# A nanobody on the helical face of a PIN domain

The surface we are looking at belongs to a bacterial PIN domain-containing protein, and it offers two kinds of chemistry. One helix displays small alanines among acidic side chains. Beside it lies a hydrophobic patch, rich in leucine and bordered by loops. Our nanobody covers both. Every structure and binding outcome here comes from prediction, and none has been measured.

The target sequence: MAHGTLVDSNVLLDILTEDATWQNWSADALADIAETGPVYINPIIYSEVSVRFTSIEALEDALPPDDYRRAPLPWAAAFLAGKVFVDYRRNRGAKSSTLPDFFIGAHAAVADLDLLTRDVGRYRTYFPTVTLVSPEG

The starting nanobody: DVQLVESGGGLVQAGGSLRLSCAASGFTISDDYMYWGRQAPGKGREWVSGIYKNRGSPAYAKSVKGRFTISRDNAKNTLYLQMNNLKPEDTALYYCARRESPLLLRTYWGQGTQVTVSS

The predicted pose of the binder on its target:
């Protein structure tokens, strides 16, 4: 049975914005995980990508459901995100991450999905059971 | 209407080289995301290398980086894969693939060309 991958918004945004540093890596990584199994997004990822679109129709065309399976955020993931955020706030001097950032990691952890992301720092620290597909490995 | 036809596969000894070609018709390869994949017997498909229209810098799977080179000839509408220092684990059916955009996951595939690396 093919193992699924949740795609972090930064990967999709790299491609959409034609990012000078990351577009090629993100496009190639997305192609790779699509070859191995189902590709998922969730409402948090959808929302973060939506900031680049002026209409829902344009966004729906860019992320069609036949290509990007839409997984709802599990209630257990919402709870885990909250608890991890409390730990993050207590353990960090600088507050560079917000609560929505932790929903994506928590979803991957609870649903046993790999996570495709360009930005690995918080996920390795706070969701160590999640297998990351990232530029570092 | 869209066709991808691979060629250049064959039997080669370890350490050898092959150059694969993918002749494309029905679209312009410089406009799209083009890549090479492979499938070894009893395994799933593996992405090997890709190139996207407006960047010019190709990307490679870790297992082939430094040994394989992807390129294209826009005048001939042809994608290439130069494979050097071949190893038995490179044995696979090699196929080229096309996506209209990296975000659209619908993929157009060629039939593939067999590469067999003997020790």
């Amino acid at each position: 049975m093919a193992h699924g991958t949740l795609v972090d918004s930064n990967v999709l945004l790299d491609i959409l914005t034609e990012d000078a540093t990351w577009q090629n890596w993100s496009a190639d990584a997305l192609a790779d995980i699509a070859e191995t199994g189902p590709v998922y997004i969730n409402p948090i990822i959808y929302s973060e990508v939506s900031v680049r679109f002026t209409s829902i129709e344009a966004l729906e065309d860019a992320l069609p459901p036949d290509d990007y399976r839409r997984a709802p955020l599990p209630w257990a993931a919402a709870f885990l995100a909250g608890k991890v955020f409390v730990d993050y706030r207590r353990n960090r001097g600088a507050k560079s991450s917000t609560l929505p950032d932790f929903f994506i990691g928590a979803h991957a952890a609870v649903a046993d999905l790999d996570l495709l992301t360009r930005d690995v720092g918080r996920y390795r620290t706070y969701f160590p059971t999640v297998t990351l597909v990232s530029p570092e490995g | 209407d869209v066709q991808l036809v691979e060629s250049g596969g064959g039997l080669v000894q370890a350490g050898g080289s092959l150059r694969l070609s993918c002749a494309a018709s029905g679209f312009t390869i410089s406009d799209d995301y083009m890549y090479w994949g492979r499938q070894a017997p009893g395994k799933g498909r593996e992405w090997v290398s890709g190139i996207y229209k407006n960047r010019g810098s190709p990307a490679y799977a870790k297992s082939v980086k430094g040994r394989f080179t992807i390129s294209r000839d826009n005048a001939k509408n042809t994608l290439y894969l130069q494979m050097n220092n071949l190893k038995p684990e490179d044995t696979a059916l090699y196929y080229c693939a096309r996506r209209e955009s990296p975000l659209l996951l619908r993929t157009y595939w060629g039939q593939g060309t067999q590469v067999t690396v003997s020790s």

We number residues sequentially along each chain, without an antibody scheme. At the start, the binder's Tyr33, Tyr35 and Trp47 face the acidic helix, around target Asp28, Ala31, Asp32 and Glu35. CDR2 sits near target Asn24, while CDR3 lays Leu103 and Leu105 on the hydrophobic patch. Each candidate carries one or more swaps in the binder and is compared with the baseline, the best design so far.

## The CDR2 edge and its neighbouring loops

We begin with Ser57Gly in CDR2, and predicted binding is improved. Serine 57 makes a backbone hydrogen bond with target Asn24, whereas glycine only grazes it. Elsewhere, binder Tyr33 gains packing against target Ala27, binder Trp47 reaches target Ala31 and Glu35, and binder Arg55 leaves target Glu18. Glycine's flexibility may let the nanobody settle along the helix. This becomes the baseline.

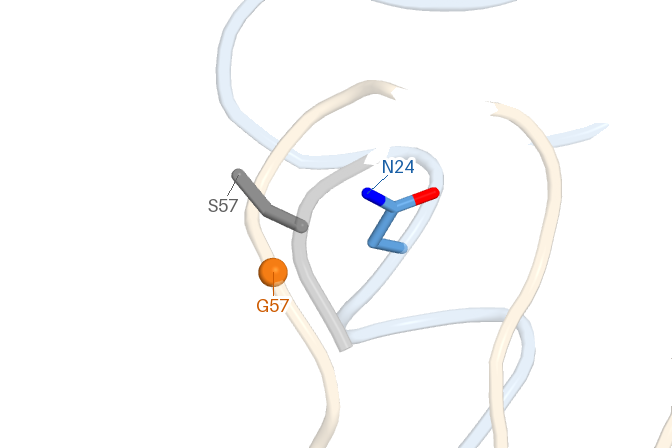
Ser57Gly beside target Asn24, with the old side chain in gray, the new one in orange and target residues in blue. Dashes in these pictures mark polar contacts in a single prediction; a bond that most other predictions lack is treated as absent in the text.

Next comes Ile29Val/Asp32Ser/Gly50Pro, which ranks higher. Neither CDR1 position has a lasting target contact, before or after, and position 50 only brushes target Asp28 either way. Binder Leu103 picks up target Ala62, while binder Tyr33 and Ala59 stop packing against target Asp28. Removing a negative charge from a binder facing an acidic surface could be useful, but we cannot credit any one swap. We keep all three.

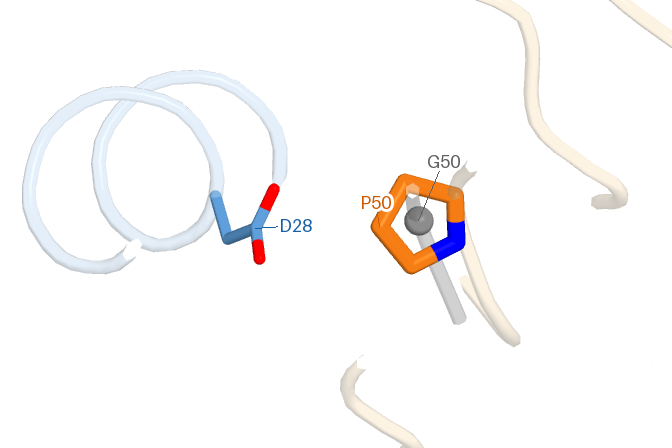
Gly50Pro next to target Asp28.

Tyr33Ile/Arg55Asn/Leu103Phe is predicted to bind far worse. In the baseline, Tyr33 hydrogen-bonds to target Asp28, Arg55 rests against target Asn24, and Leu103 nestles among target Leu12, Ile15, Leu16, Ala62 and Leu63. The candidate disturbs all three sites and cannot be placed reliably on the target, so the baseline stays.

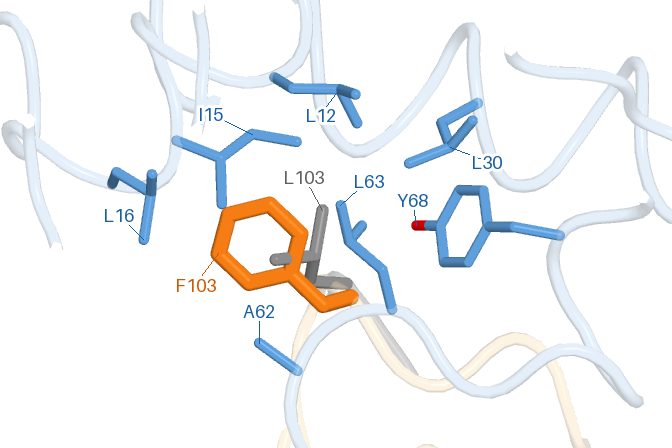
Leu103Phe among target Leu12, Ile15, Leu16, Leu63 and Tyr68.

With Tyr33Arg/Leu105His/Arg106Asp, predicted binding is greatly reduced. No dependable complex emerges, so we reason from the old contacts. Besides giving up Tyr33, the candidate puts polar histidine where leucine meets target Leu30, Ala34, Val39 and Tyr68. It also brings a negative charge near target Asp67, which Arg106 skims. Any of these could contribute, and we keep none.

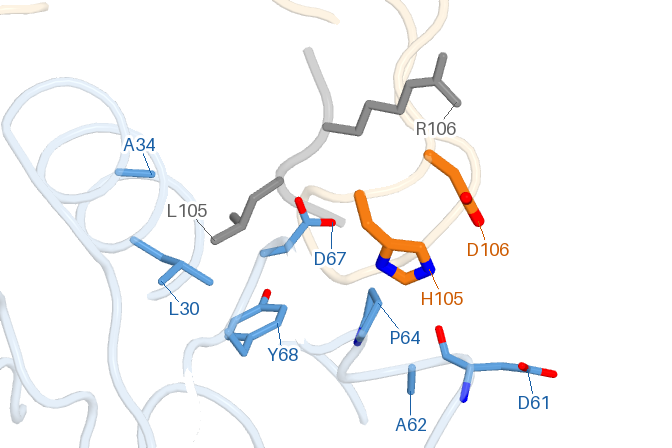
Leu105His/Arg106Asp with target Leu30, Ala34, Asp67 and Tyr68.

Lys53His/Arg55Thr/Leu104Ser ranks far lower and is set aside. Lys53 has only a glancing contact with target Glu18, while Arg55 leans on target Asn24 and Leu104 on target Pro64. The new binding arrangement is uncertain. Losing two positive charges near an acidic surface is a plausible cost, as is losing the leucine's packing.

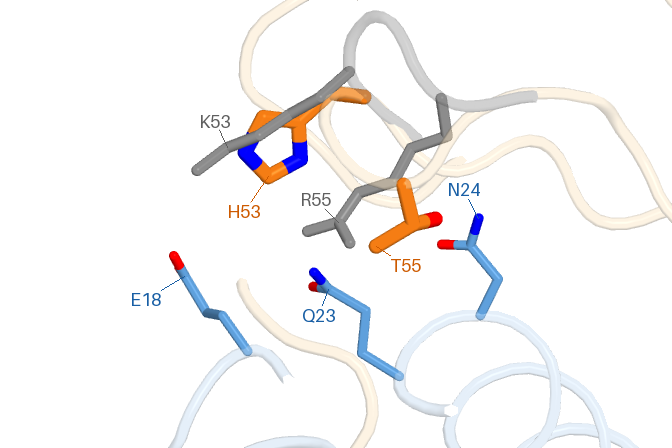
Arg55Thr/Lys53His laid onto the baseline's pose, near target Glu18, Gln23 and Asn24.

Now take Arg55Asn alone: it is predicted to be strongly deleterious. Arginine's contact with target Asn24 looks modest, yet with asparagine the whole nanobody lacks a convincing placement. That contact hardly explains so large an effect, though arginine's reach and charge may matter beside the acidic helix. Arg55 stays.

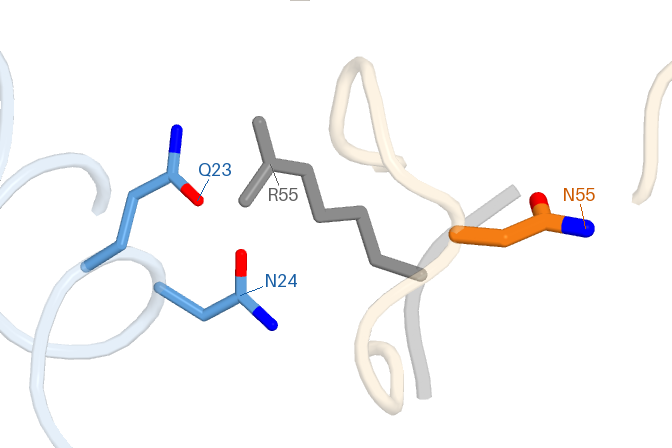
Arg55Asn beside target Gln23 and Asn24.

## CDR3 and the hydrophobic patch

Leu103Ile/Leu104Ile/Leu105Ile is predicted to bind better. Ile103 retains target Leu12, Ile15, Leu16 and Leu63, plus the backbone hydrogen bond to target Tyr68, but drops target Ala62. Position 104 trades packing against target Pro64 for a light touch on Asp61 and Ala62. Ile105 keeps its packing partners but loses a backbone hydrogen bond to target Asp67. These contacts do not explain the gain; perhaps isoleucine, which branches closer to the backbone, steadies the loop. All three swaps enter the baseline.

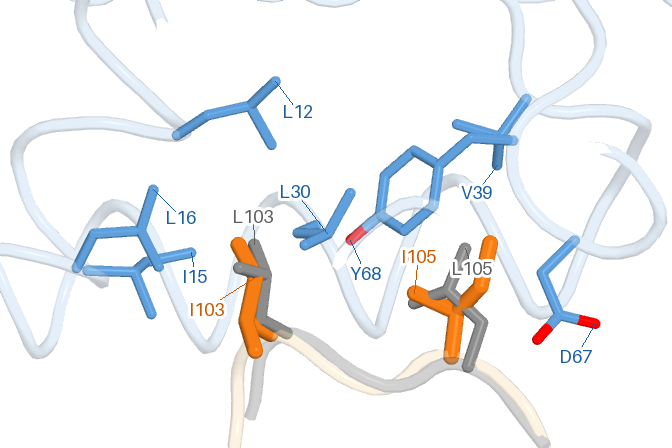
Leu103Ile/Leu105Ile against target Leu12, Ile15, Leu16, Leu30, Val39, Asp67 and Tyr68.

Reversing one of them, Ile103Leu, is expected to hurt badly. Isoleucine sits against target Leu12, Ile15, Leu16 and Leu63, but the leucine version yields no trustworthy complex. Remember that leucine occupies this same site when its neighbours are leucines, so the preference probably depends on the rest of the loop. We retain Ile103.

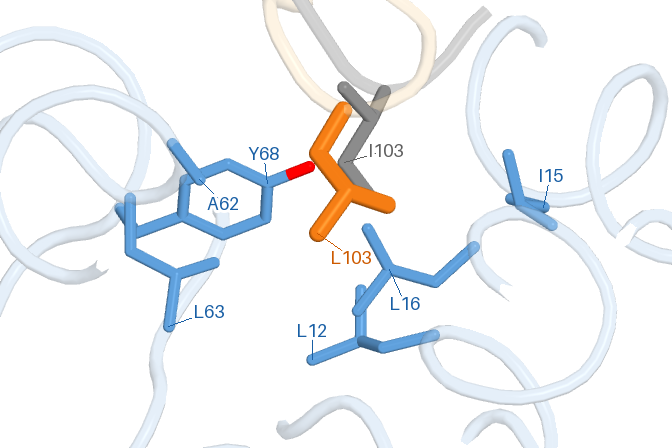
Ile103Leu among target Leu12, Ile15, Leu16, Ala62, Leu63 and Tyr68.

For Tyr35Asn/Ile103Trp/Ile105Arg, predicted binding is sharply reduced. The candidate removes the tyrosine that hydrogen-bonds to target Glu35, brings a bulky ring to the site by target Leu16, and introduces charge where isoleucine meets target Leu30 and Val39. Each is a possible liability, but the docking is too uncertain to judge, and the baseline stands.

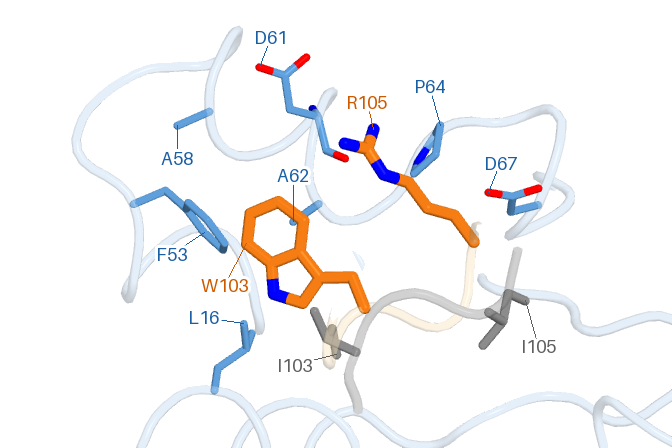
Ile103Trp/Ile105Arg laid onto the baseline's pose, with target Leu16, Phe53, Asp61, Pro64 and Asp67.

Ile104Thr/Ile105Tyr/Arg106Lys ranks much lower, and we discard it. In the baseline, positions 104 and 106 only skim the target, whereas Ile105 fits against target Leu30, Ala34, Val39, Asp67 and Tyr68. Tyrosine may be too large for that space, although three swaps and an unresolved binding mode leave the cause open.

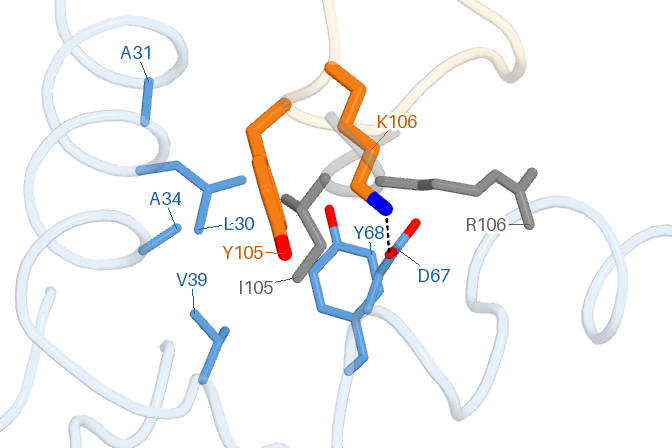
Ile105Tyr/Arg106Lys near target Leu30, Ala34, Val39, Asp67 and Tyr68.

## The alanine face and the rim of the patch

Tyr33Asn is predicted to be highly deleterious. The tyrosine lies over target Ala27 and Ala31 and hydrogen-bonds to target Asp28. Asparagine can form hydrogen bonds too, but is probably too small to do both jobs, and the candidate finds no well-defined position. We keep the tyrosine.

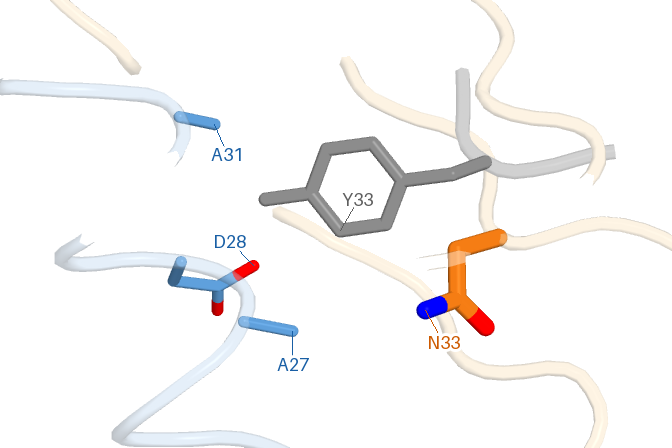
Tyr33Asn facing target Ala27, Asp28 and Ala31.

Back in CDR3, Ile104Phe is predicted to bind much worse. Isoleucine scarcely meets target Asp61 and Ala62, so lost contacts cannot explain why the complex becomes uncertain. The residue may instead shape the loop that presents its two neighbours. Ile104 remains.

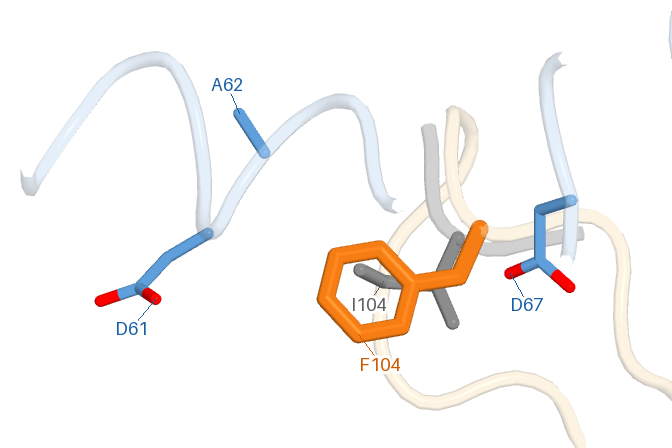
Ile104Phe near target Asp61, Ala62 and Asp67.

Pro102Trp is expected to hurt considerably. Proline sits against target Ala27 and restricts the backbone just ahead of binder Ile103. Tryptophan removes that restraint and adds bulk, and either change might be why no reliable fit appears. The proline stays.

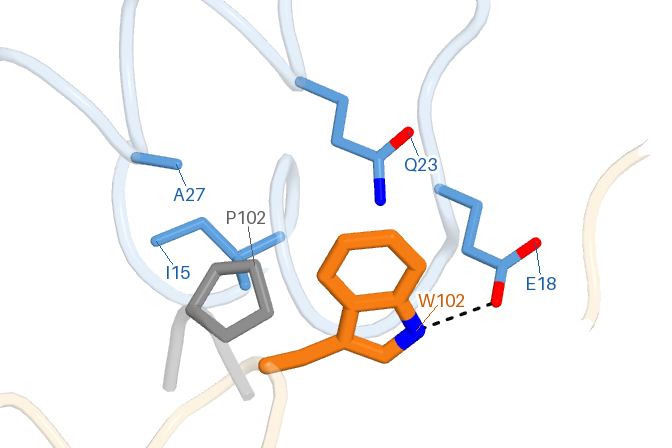
Pro102Trp with target Ile15, Glu18, Gln23 and Ala27.

With the reversal Ile105Leu, predicted binding is improved. Leucine keeps target Leu30, Val39, Asp67 and Tyr68 and gives up Ala34, so the contacts offer no clear reason; its shape may simply fit more comfortably. This is our new baseline. It also suggests that the earlier gain from three isoleucines comes from position 103, position 104 or both.

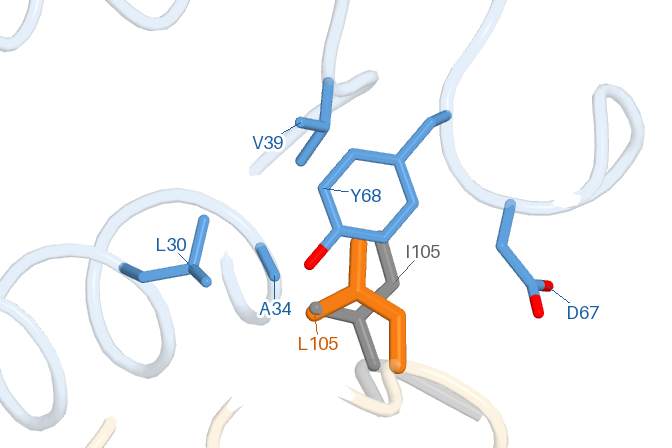
Ile105Leu against target Leu30, Ala34, Val39, Asp67 and Tyr68.

## Along the acidic helix

Tyr33Lys ranks far lower. Lysine forms a salt bridge with target Asp28, but the packing over target Ala27 and Ala31 disappears and the nanobody shifts. Binder Tyr35 moves its hydrogen bond from target Glu35 to Asp28, and binder Arg45 stops packing against Glu35. New contacts, from binder Trp47 to target Asp32 and binder Ile51 to target Asp28, apparently do not compensate. Matching a charge seems a poor trade for the ring, and we drop the swap.

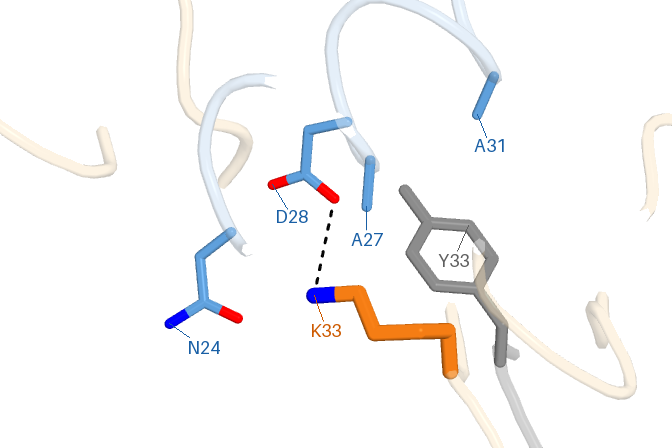
Tyr33Lys beside target Asn24, Ala27, Asp28 and Ala31.

Tyr33Ile, now on its own, is predicted to be strongly deleterious. Isoleucine makes no persistent target contact. Binder Tyr52 gains target Asp28 and binder Pro102 gains target Ile15, but binder Tyr35 and Arg45 again lose contacts with target Glu35. Hydrophobicity alone appears insufficient, and Tyr33, which we retain, may also keep its neighbours aligned with the helix.

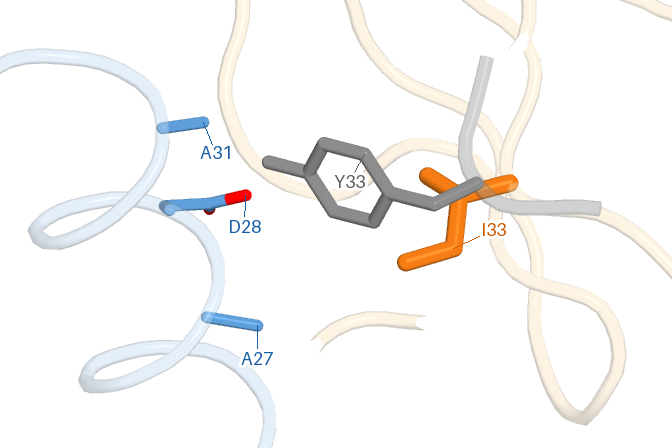
Tyr33Ile facing target Ala27, Asp28 and Ala31.

Arg55Gly/Arg99Tyr/Leu105Phe is predicted to bind far worse. In the current baseline, Arg55 lies against target Asn24, hydrogen-bonds to its backbone and forms a salt bridge with target Asp28. Glycine removes that side chain entirely. Meanwhile, aromatic rings replace Arg99, by target Ala31, and Leu105, by target Leu30 and Val39. Without a credible complex we cannot divide the blame, and nothing carries forward.

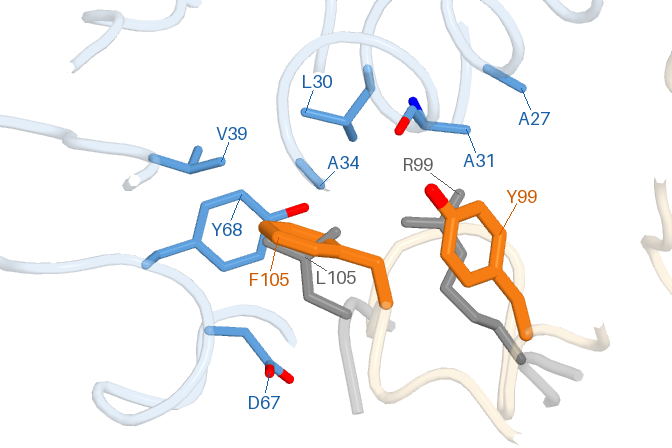
Leu105Phe/Arg99Tyr with target Leu30, Ala31, Val39, Asp67 and Tyr68.

For Pro50Val/Arg55His/Arg106Tyr, predicted binding is greatly reduced. Pro50 by now packs against target Asp28, and Arg106 still just grazes target Asp67. Histidine, shorter and mostly neutral, is unlikely to reproduce Arg55's salt bridge to that same Asp28. The placement is unreliable, though, and the other swaps may contribute. The baseline holds.

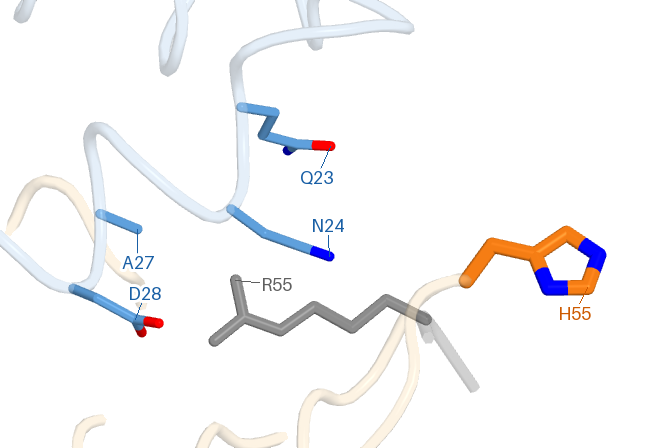
Arg55His near target Gln23, Asn24, Ala27 and Asp28.

## The whole interface

The best design overall carries Ile29Val/Asp32Ser/Gly50Pro/Ser57Gly/Leu103Ile/Leu104Ile, with position 105 back at its original leucine. It ranks far higher than the start, and its interface is predicted with confidence.

Its sequence: DVQLVESGGGLVQAGGSLRLSCAASGFTVSDSYMYWGRQAPGKGREWVSPIYKNRGGPAYAKSVKGRFTISRDNAKNTLYLQMNNLKPEDTALYYCARRESPIILRTYWGQGTQVTVSS

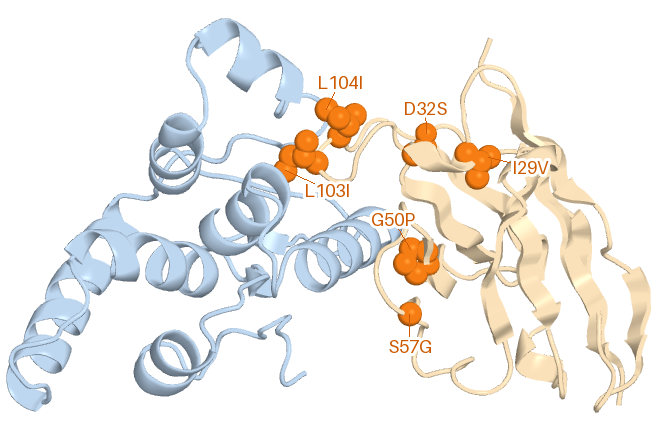
The whole final complex, with the target in pale blue, the binder in pale orange and side chains that differ from the start as orange spheres.

So what does this target want? Along the acidic helix, the predictions favor side chains that combine packing with polar contacts. Binder Tyr33 covers target Ala27 and Ala31 while bonding to Asp28, and the long, positive binder Arg55 reaches target Asn24 and Asp28. Target Glu35 is held by binder Tyr35, Arg45, Trp47 and Tyr95, though none of these is tested alone. Nearby, glycine is favored over serine at binder position 57.

On the hydrophobic patch, the predictions favor medium-sized aliphatic side chains with particular branching: binder Ile103 against target Leu12, Ile15, Leu16 and Leu63, and binder Leu105 against target Leu30, Val39 and Tyr68. Binder Pro102 and Ile104 complete that loop.

The clearest things to avoid, on the evidence of single swaps, are replacing Tyr33, shortening Arg55 to asparagine, and putting large rings at 102 or 104. Aromatic or charged residues at 103 and 105 also look unfavorable, though they appear only alongside other swaps. What the predictions favor is a compact aliphatic loop on the patch, with tyrosines and arginines along the acidic helix.